# Side-chain replacements in a nanobody against a Bacillus YncE family protein

The target was a YncE family protein from Bacillus sp. SM2101, possibly a single domain of it.

Target sequence: MEILFIQSIFTPDGKLAYITNNVDGTVTVIDVNTHIVIVTIQIGSSPNIVAFTPDGKLAYVTNMGLVGQLDNTVSVIDVKTHSVIATIQVGSGPNVVAFTPDGKYAYVMNMGEFGQLDNSVSIIDVKIYSVIANVQVGDGPFVIALHLTENSPM

Starting nanobody (numbered sequentially, like the target): QVQLQESGGGLVQAGGSLRLSCAASGTFIWIYAMGWYRQAPGKEREFVAAIYFNGRIDYADSVKGRFTISRDNAKNTVYLQMNSLKPEDTAVYYCAVQAYNFLRGRVEMYWGQGTQVTVSS

Structure prediction before any mutation:
Amino acid sequence: MEILFIQSIFTPDGKLAYITNNVDGTVTVIDVNTHIVIVTIQIGSSPNIVAFTPDGKLAYVTNMGLVGQLDNTVSVIDVKTHSVIATIQVGSGPNVVAFTPDGKYAYVMNMGEFGQLDNSVSIIDVKIYSVIANVQVGDGPFVIALHLTENSPM
Amino acid sequence: QVQLQESGGGLVQAGGSLRLSCAASGTFIWIYAMGWYRQAPGKEREFVAAIYFNGRIDYADSVKGRFTISRDNAKNTVYLQMNSLKPEDTAVYYCAVQAYNFLRGRVEMYWGQGTQVTVSS
Repeated sequence: MEILFIQSIFTPDGKLAYITNNVDGTVTVIDVNTHIVIVTIQIGSSPNIVAFTPDGKLAYVTNMGLVGQLDNTVSVIDVKTHSVIATIQVGSGPNVVAFTPDGKYAYVMNMGEFGQLDNSVSIIDVKIYSVIANVQVGDGPFVIALHLTENSPM
Repeated sequence: QVQLQESGGGLVQAGGSLRLSCAASGTFIWIYAMGWYRQAPGKEREFVAAIYFNGRIDYADSVKGRFTISRDNAKNTVYLQMNSLKPEDTAVYYCAVQAYNFLRGRVEMYWGQGTQVTVSS
């Protein structure tokens, strides 16, 4: 059983694809209509999951920290300029990112380090690029609703 | 539920090699990371190595350069190649899987039964 946490790699308008390469520390941007590489963006970390704001202007890329180093991050990329405009510290093992429909908040699911579970969500204010809350999630479907769609948040 | 099938332990002389394997199976889970802990007699269980779904690998300092972790995603199987073994590597090695459980809605840790590794001087 594989993969229920994969985010769309495509911008909301379907014109670009963002491909993470965690070994190289890069994100490759591909034009969907031509199938050519437009740019390769240097992240300088271990990029993992990409999510786009509803308006398609920003990409949020989760980065997993290295063993013995502080903190896992989210890189914020300006889709128009292809540049990293912010790097935000989040919880351990960041994976799935979901935006509120109005694009004001990003919810980042923190999976933890191996053997050190972290069942929390970091809530980012998109306007200021800052975590404004960390919420412990317990038993329940909250994480499933964020990963699958917005059809029934509980 | 999640089941872990471990193999590969045994007795070896110092400087030798062993390969551990652990196959994970289960429904309604998404495997985030797999790896090993070990527990020597009279000691606390300690981290050895982990491999994450995205290919990130972590090692304990005491095994770096001697142990190599790898994963076969198609089989949900993790391997630990242990080279240049020392008497202080003697322990019970526990396979562990960290996975999201869709029925309980949370990340959980699942443990194998343990495999004895004995390194003689």

All structures and effects on binding described here were computed rather than measured.

## The binder loops against target N48, M111 and E113

The first variant was G35S+R56I. Binder G35 grazed target F114, while R56 in CDR2 formed a salt bridge with target E113, hydrogen-bonded to the G65 backbone and lay against L66. The pair was predicted to diminish binding severely. No reliable complex emerged, so the cause could have been the loss of arginine's polar contacts, crowding near F114, or both.

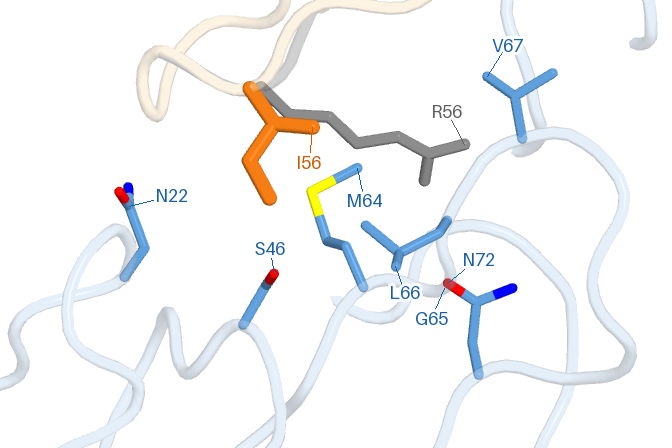
R56I laid onto the earlier design's pose near target G65 and L66, with the old side chain gray, the new one orange and target residues blue. Here and below, any dashes link polar atoms that lie close in one sampled model; some don't hold up in repeat predictions, and the text doesn't count them.

In F53W+V107P, CDR2 residue F53 had rested on target N48, and CDR3 residue V107 had touched target M111 and made a backbone hydrogen bond to N119. The variant was computed to be unfavorable. W53 also reached target N22 and S46, and P107 touched target M109 and M111. The bond to N119 disappeared, a plausible cost of proline's missing backbone NH, though tryptophan may have contributed.

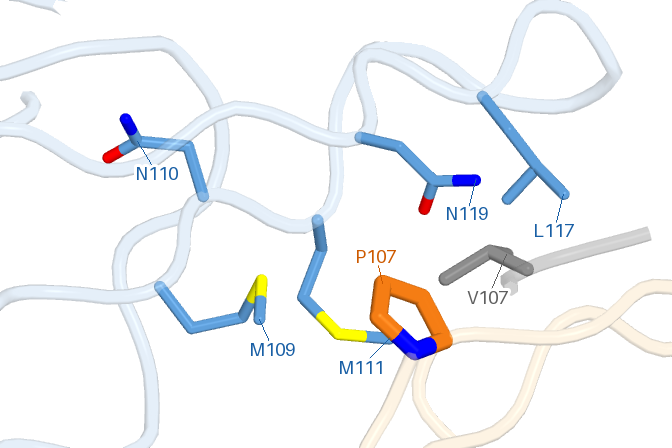
V107P beside target M109, M111 and N119.

Y32K+V107P combined the same proline with a replacement in CDR1, where Y32 lay against target M64 and M111 and hydrogen-bonded to the G112 backbone. This was predicted to destabilize the complex greatly. The binder could not be placed with confidence; burying a charge between methionines may have added to any cost of proline.

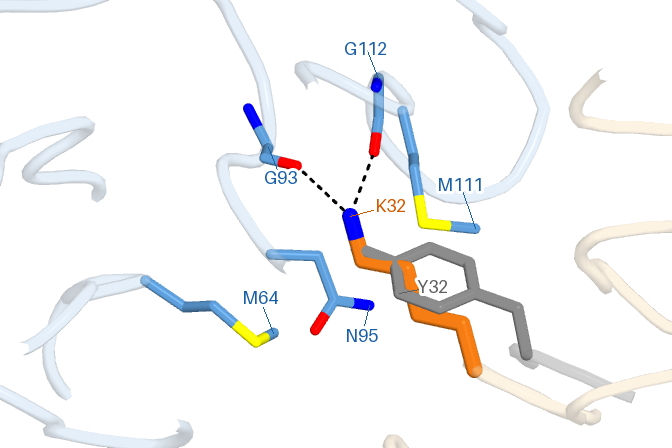
Y32K near target M64, M111 and G112.

F53L+V107A shrank the binder side chains facing target N48 and M111. Predicted binding was essentially unchanged, and the starting design remained the running best. L53 had no consistent contact, whereas A107 kept both the M111 contact and the bond to N119. This suggested that the backbone at position 107 mattered more than side-chain size.

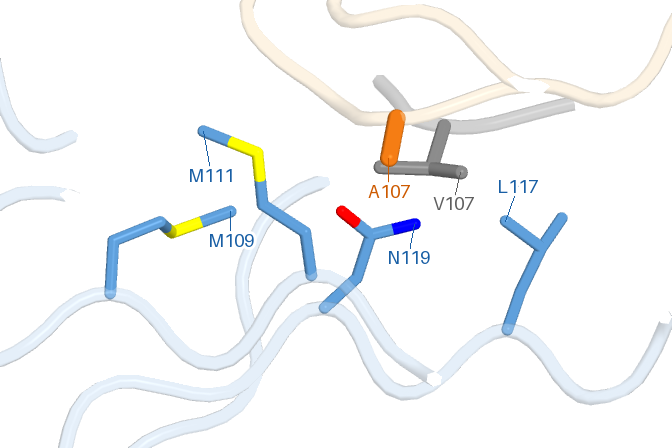
V107A near target M111 and N119.

D58H+Y100F altered binder D58, which sat near the similarly charged target E113, and Y100 in CDR3, which touched target F5. The pair was predicted to boost binding and became the running best. H58 rested on target V67, F100 moved against target M109, and binder N54 gained a hydrogen bond to target N48. Relief of charge repulsion and better nonpolar packing were both plausible, but could not be separated.

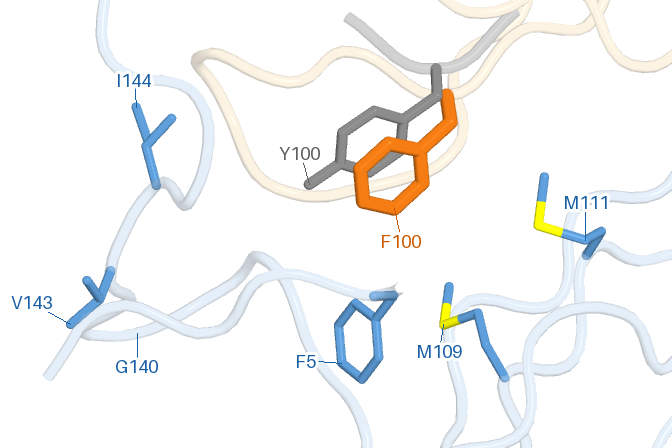
Y100F among target F5, M109 and M111.

## Target F114 and the surrounding loops

A33E+H58D replaced CDR1 residue A33, which touched target F114, and returned H58, against target V67, to aspartate. It was computed to be strongly unfavorable. No credible pose was found. Glutamate probably suited the close, nonpolar contact with F114 poorly, and aspartate may have restored the repulsion with target E113.

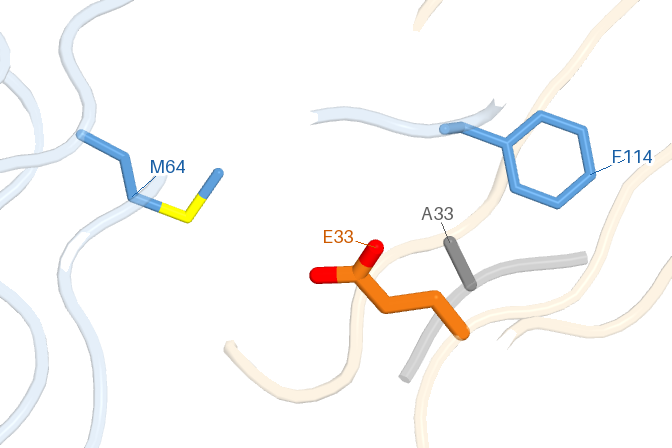
A33E near target M64 and F114.

F53R+R104K changed binder residues with only glancing contacts: F53 with target N48 and N95, and R104 with target G138. A large loss of binding was predicted. The complex could not be modelled reliably, and such light contacts did not explain why.

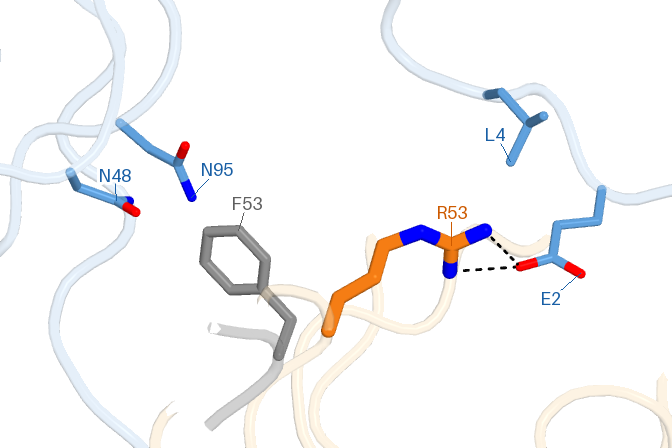
F53R near target N48 and N95.

In Y52F+A96P, CDR2 residue Y52 had lain against target M64 and hydrogen-bonded to the F114 backbone, and binder A96 had touched F114. The variant was predicted to destabilize the complex. Both new residues kept the packing, but F52 lacked the hydroxyl needed for the hydrogen bond. That loss was a likely contributor, as was possible strain from proline.

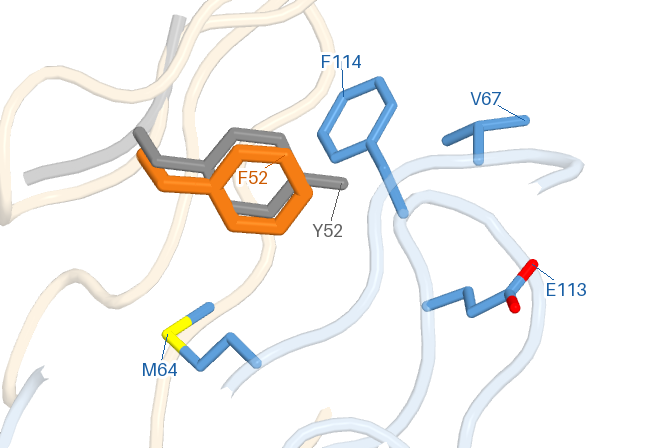
Y52F beside target M64, E113 and F114.

F53S+Q98E replaced the lightly engaged binder F53 and CDR3 residue Q98, which hydrogen-bonded to the backbone of target M111, E113 and G115 and touched F114 and L117. The pair was predicted to diminish binding sharply. No dependable pose remained. Glutamate cannot donate hydrogen bonds as glutamine does and would put a negative charge near backbone carbonyls, making it the likelier cause.

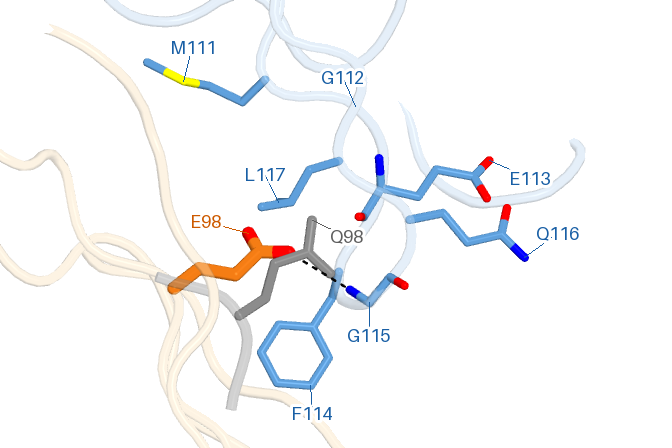
Q98E beside the target loop from M111 to L117.

F28V+Y52L changed CDR1 residue F28, which had no consistent target contact, and binder Y52, which met target M64 and the F114 backbone. The computed effect was unfavorable. V28 brushed target M1, and L52 kept the M64 contact without the hydrogen bond, again suggesting a role for the hydroxyl. Binder Y32 also lost its bond to target G112, although R56 gained one to the M64 backbone.

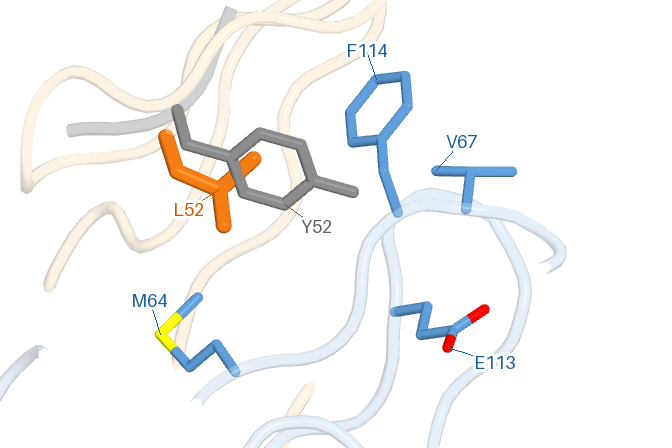
Y52L near target M64, E113 and F114.

R106K was tested alone. In CDR3, R106 formed a salt bridge with target D139 and both touched G138 and hydrogen-bonded to its backbone. The replacement was computed to be neutral and was not kept. Lysine lost the hydrogen bond but retained the packing and salt bridge, so a positive charge appeared to suffice.

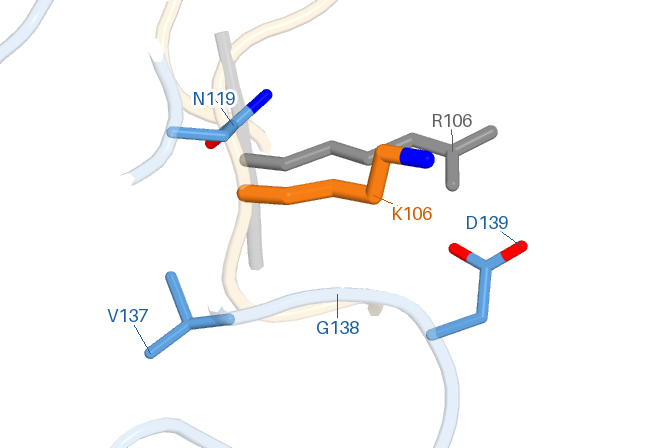
R106K beside target G138 and D139.

Y52F+M109Q removed the binder hydroxyl that bonded to the target F114 backbone and replaced binder M109, which lay against target F114, G115 and L117. The complex was predicted to be greatly destabilized. No pose was trustworthy. A polar amide on this hydrophobic patch may have compounded the missing hydrogen bond.

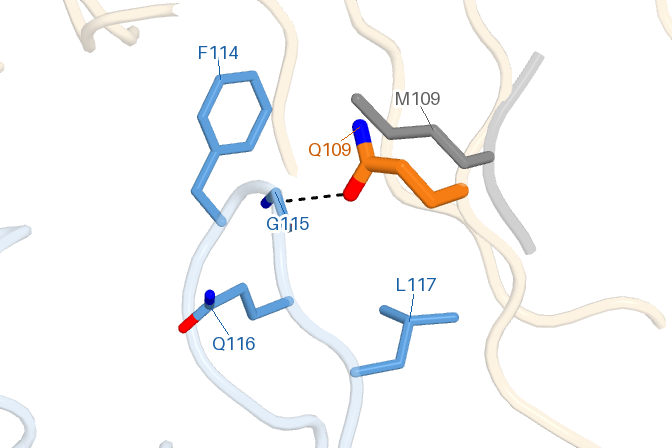
Binder M109Q near target F114, G115 and L117.

G35L, also tested alone, added a bulky side chain where the binder's glycine had just grazed target F114. It was computed to be highly unfavorable. The binder had no reliable placement, probably because leucine filled space needed by the F114 ring. The same crowding could have affected the earlier serine variant.

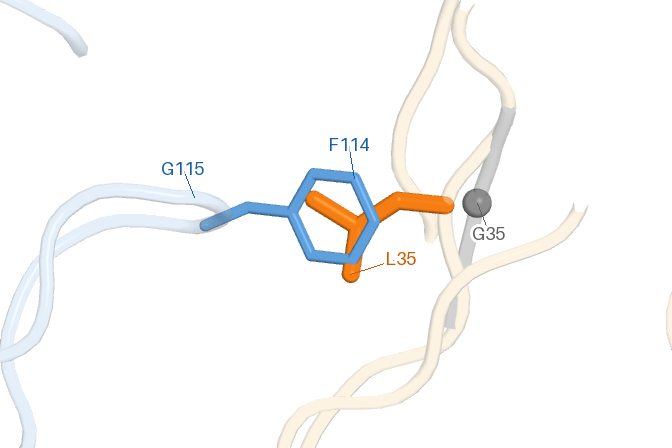
G35L laid onto the earlier design's pose, near target F114 and G115.

## The target strands and their neighboring loops

Y32H replaced the binder tyrosine that touched target M64 and M111 and hydrogen-bonded to the G112 backbone. This single replacement was predicted to stabilize the complex and became the running best. H32 kept the M111 and G112 contacts, exchanged M64 for G93 and added a hydrogen bond to target N95. Binder W30 also gained a bond to N95 and contact with target V96. The smaller ring, with its polar nitrogens, apparently fitted this partly polar site better.

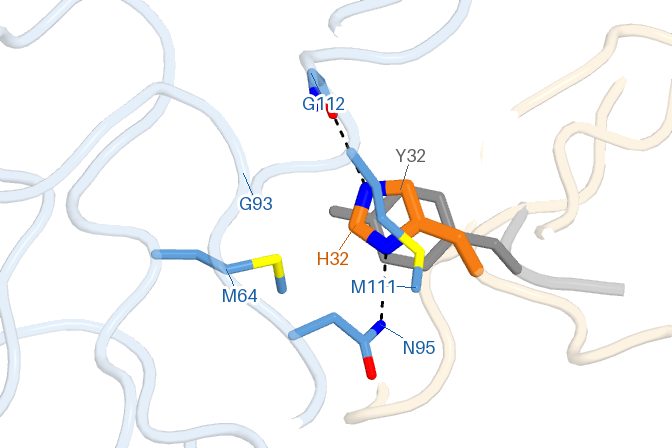
Y32H among target G93, N95, M111 and G112.

In M34G+G105Y, binder M34 had only brushed target F114, and G105 in CDR3 had brushed target V137, G138 and F142. The variant was predicted to diminish binding. G34 still grazed F114 and Y105 reached target V143, so the contacts did not explain the loss. Removing a side chain that usually supports the nanobody core, or stiffening CDR3, may have been responsible.

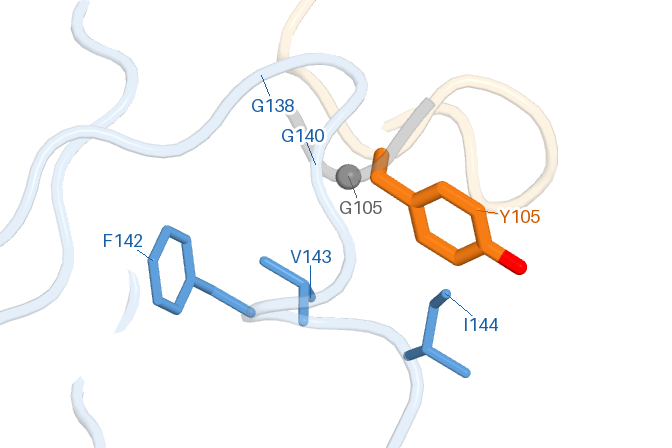
G105Y near target G138, F142 and V143.

F102L replaced a CDR3 ring that rested on target F5. Predicted binding stayed about level, and the running best was retained. L102 had no consistent target contact, implying that the contact with F5 contributed little.

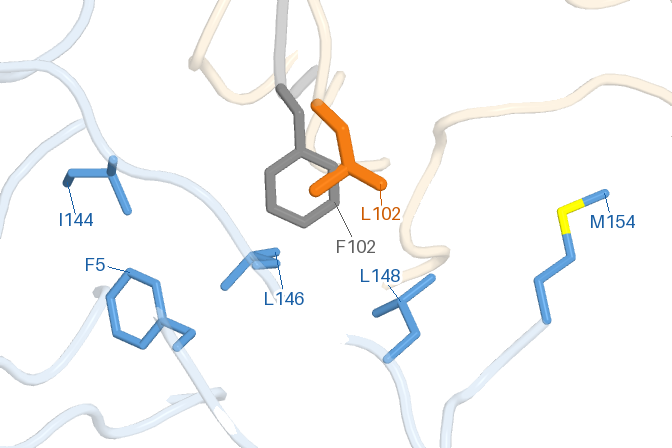
F102L near target F5, I144 and L146.

Y52F+L103S changed binder Y52, which now touched target M64 and F114 and hydrogen-bonded to both E113 and the F114 backbone, and L103, which had no consistent contact. The pair was computed to be very unfavorable. No convincing pose was obtained. Every variant lacking the Y52 hydroxyl had scored below its parent, which pointed to its importance, although each also carried another replacement.

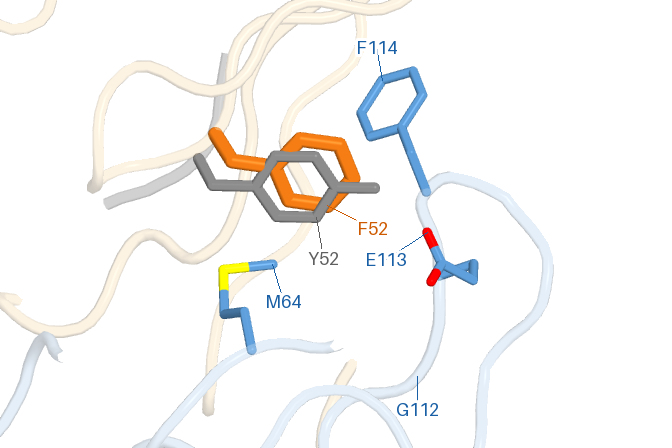
Y52F near target M64, E113 and F114.

F53N+F100L replaced binder F53, now against target I49, and F100, against target M109 and M111. The variant was predicted to boost binding and became the running best. N53 hydrogen-bonded to target N48 and N95, L100 lay against target M111 and I144, and binder W30 gained contact with target L146. An amide seemed well matched to the asparagines, and leucine to the nonpolar surface, but neither replacement was tested alone.

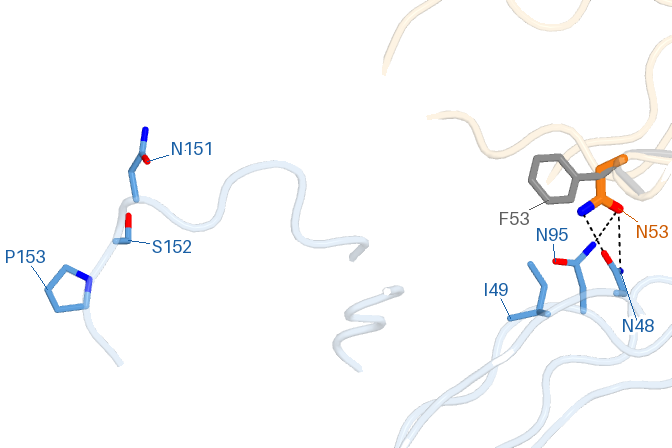
F53N near target N48, I49 and N95.

## The complete interface

The best design overall carried Y32H+F53N+D58H+Y100L. It was predicted to bind far better than the starting nanobody, and its interface was modelled with confidence.

Final sequence: QVQLQESGGGLVQAGGSLRLSCAASGTFIWIHAMGWYRQAPGKEREFVAAIYNNGRIHYADSVKGRFTISRDNAKNTVYLQMNSLKPEDTAVYYCAVQALNFLRGRVEMYWGQGTQVTVSS

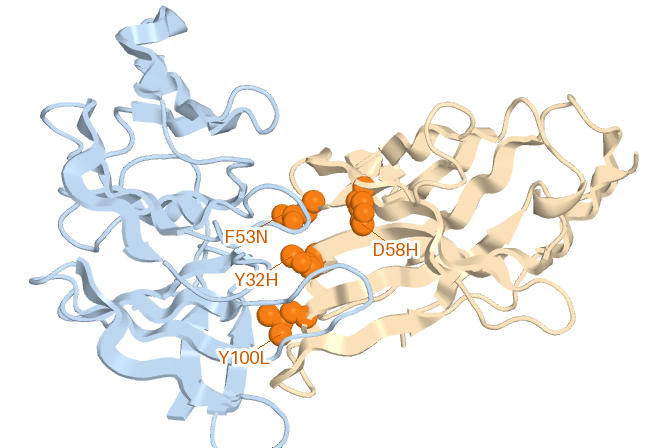
The final complex, with the target pale blue, the binder pale orange and side chains that differ from the start shown as orange spheres.

The predictions favored a roomy, nonpolar pocket for target F114, lined by binder A33, Y37, F47, A50, Y52, A96 and M109, with glycine kept at 35. Around it, they favored hydrogen-bond donors for the target loop's backbone, notably binder Y52 and Q98. Target E113 and D139 were suited by positive side chains at binder 56 and 106, with arginine or lysine serving at 106, and E113 by a nonacidic neighbor such as H58.

Against target N48 and N95, the predictions favored compact polar residues such as binder H32 and N53, supported by W30. Target M111 and I144 suited a hydrophobic residue such as binder L100, while target N119 called for a free backbone NH at binder 107. Features to avoid were bulk at binder 35, acidic residues at 33, 58 or 98, lysine at 32, proline at 107 and loss of the Y52 hydroxyl, although only the first was tested in isolation.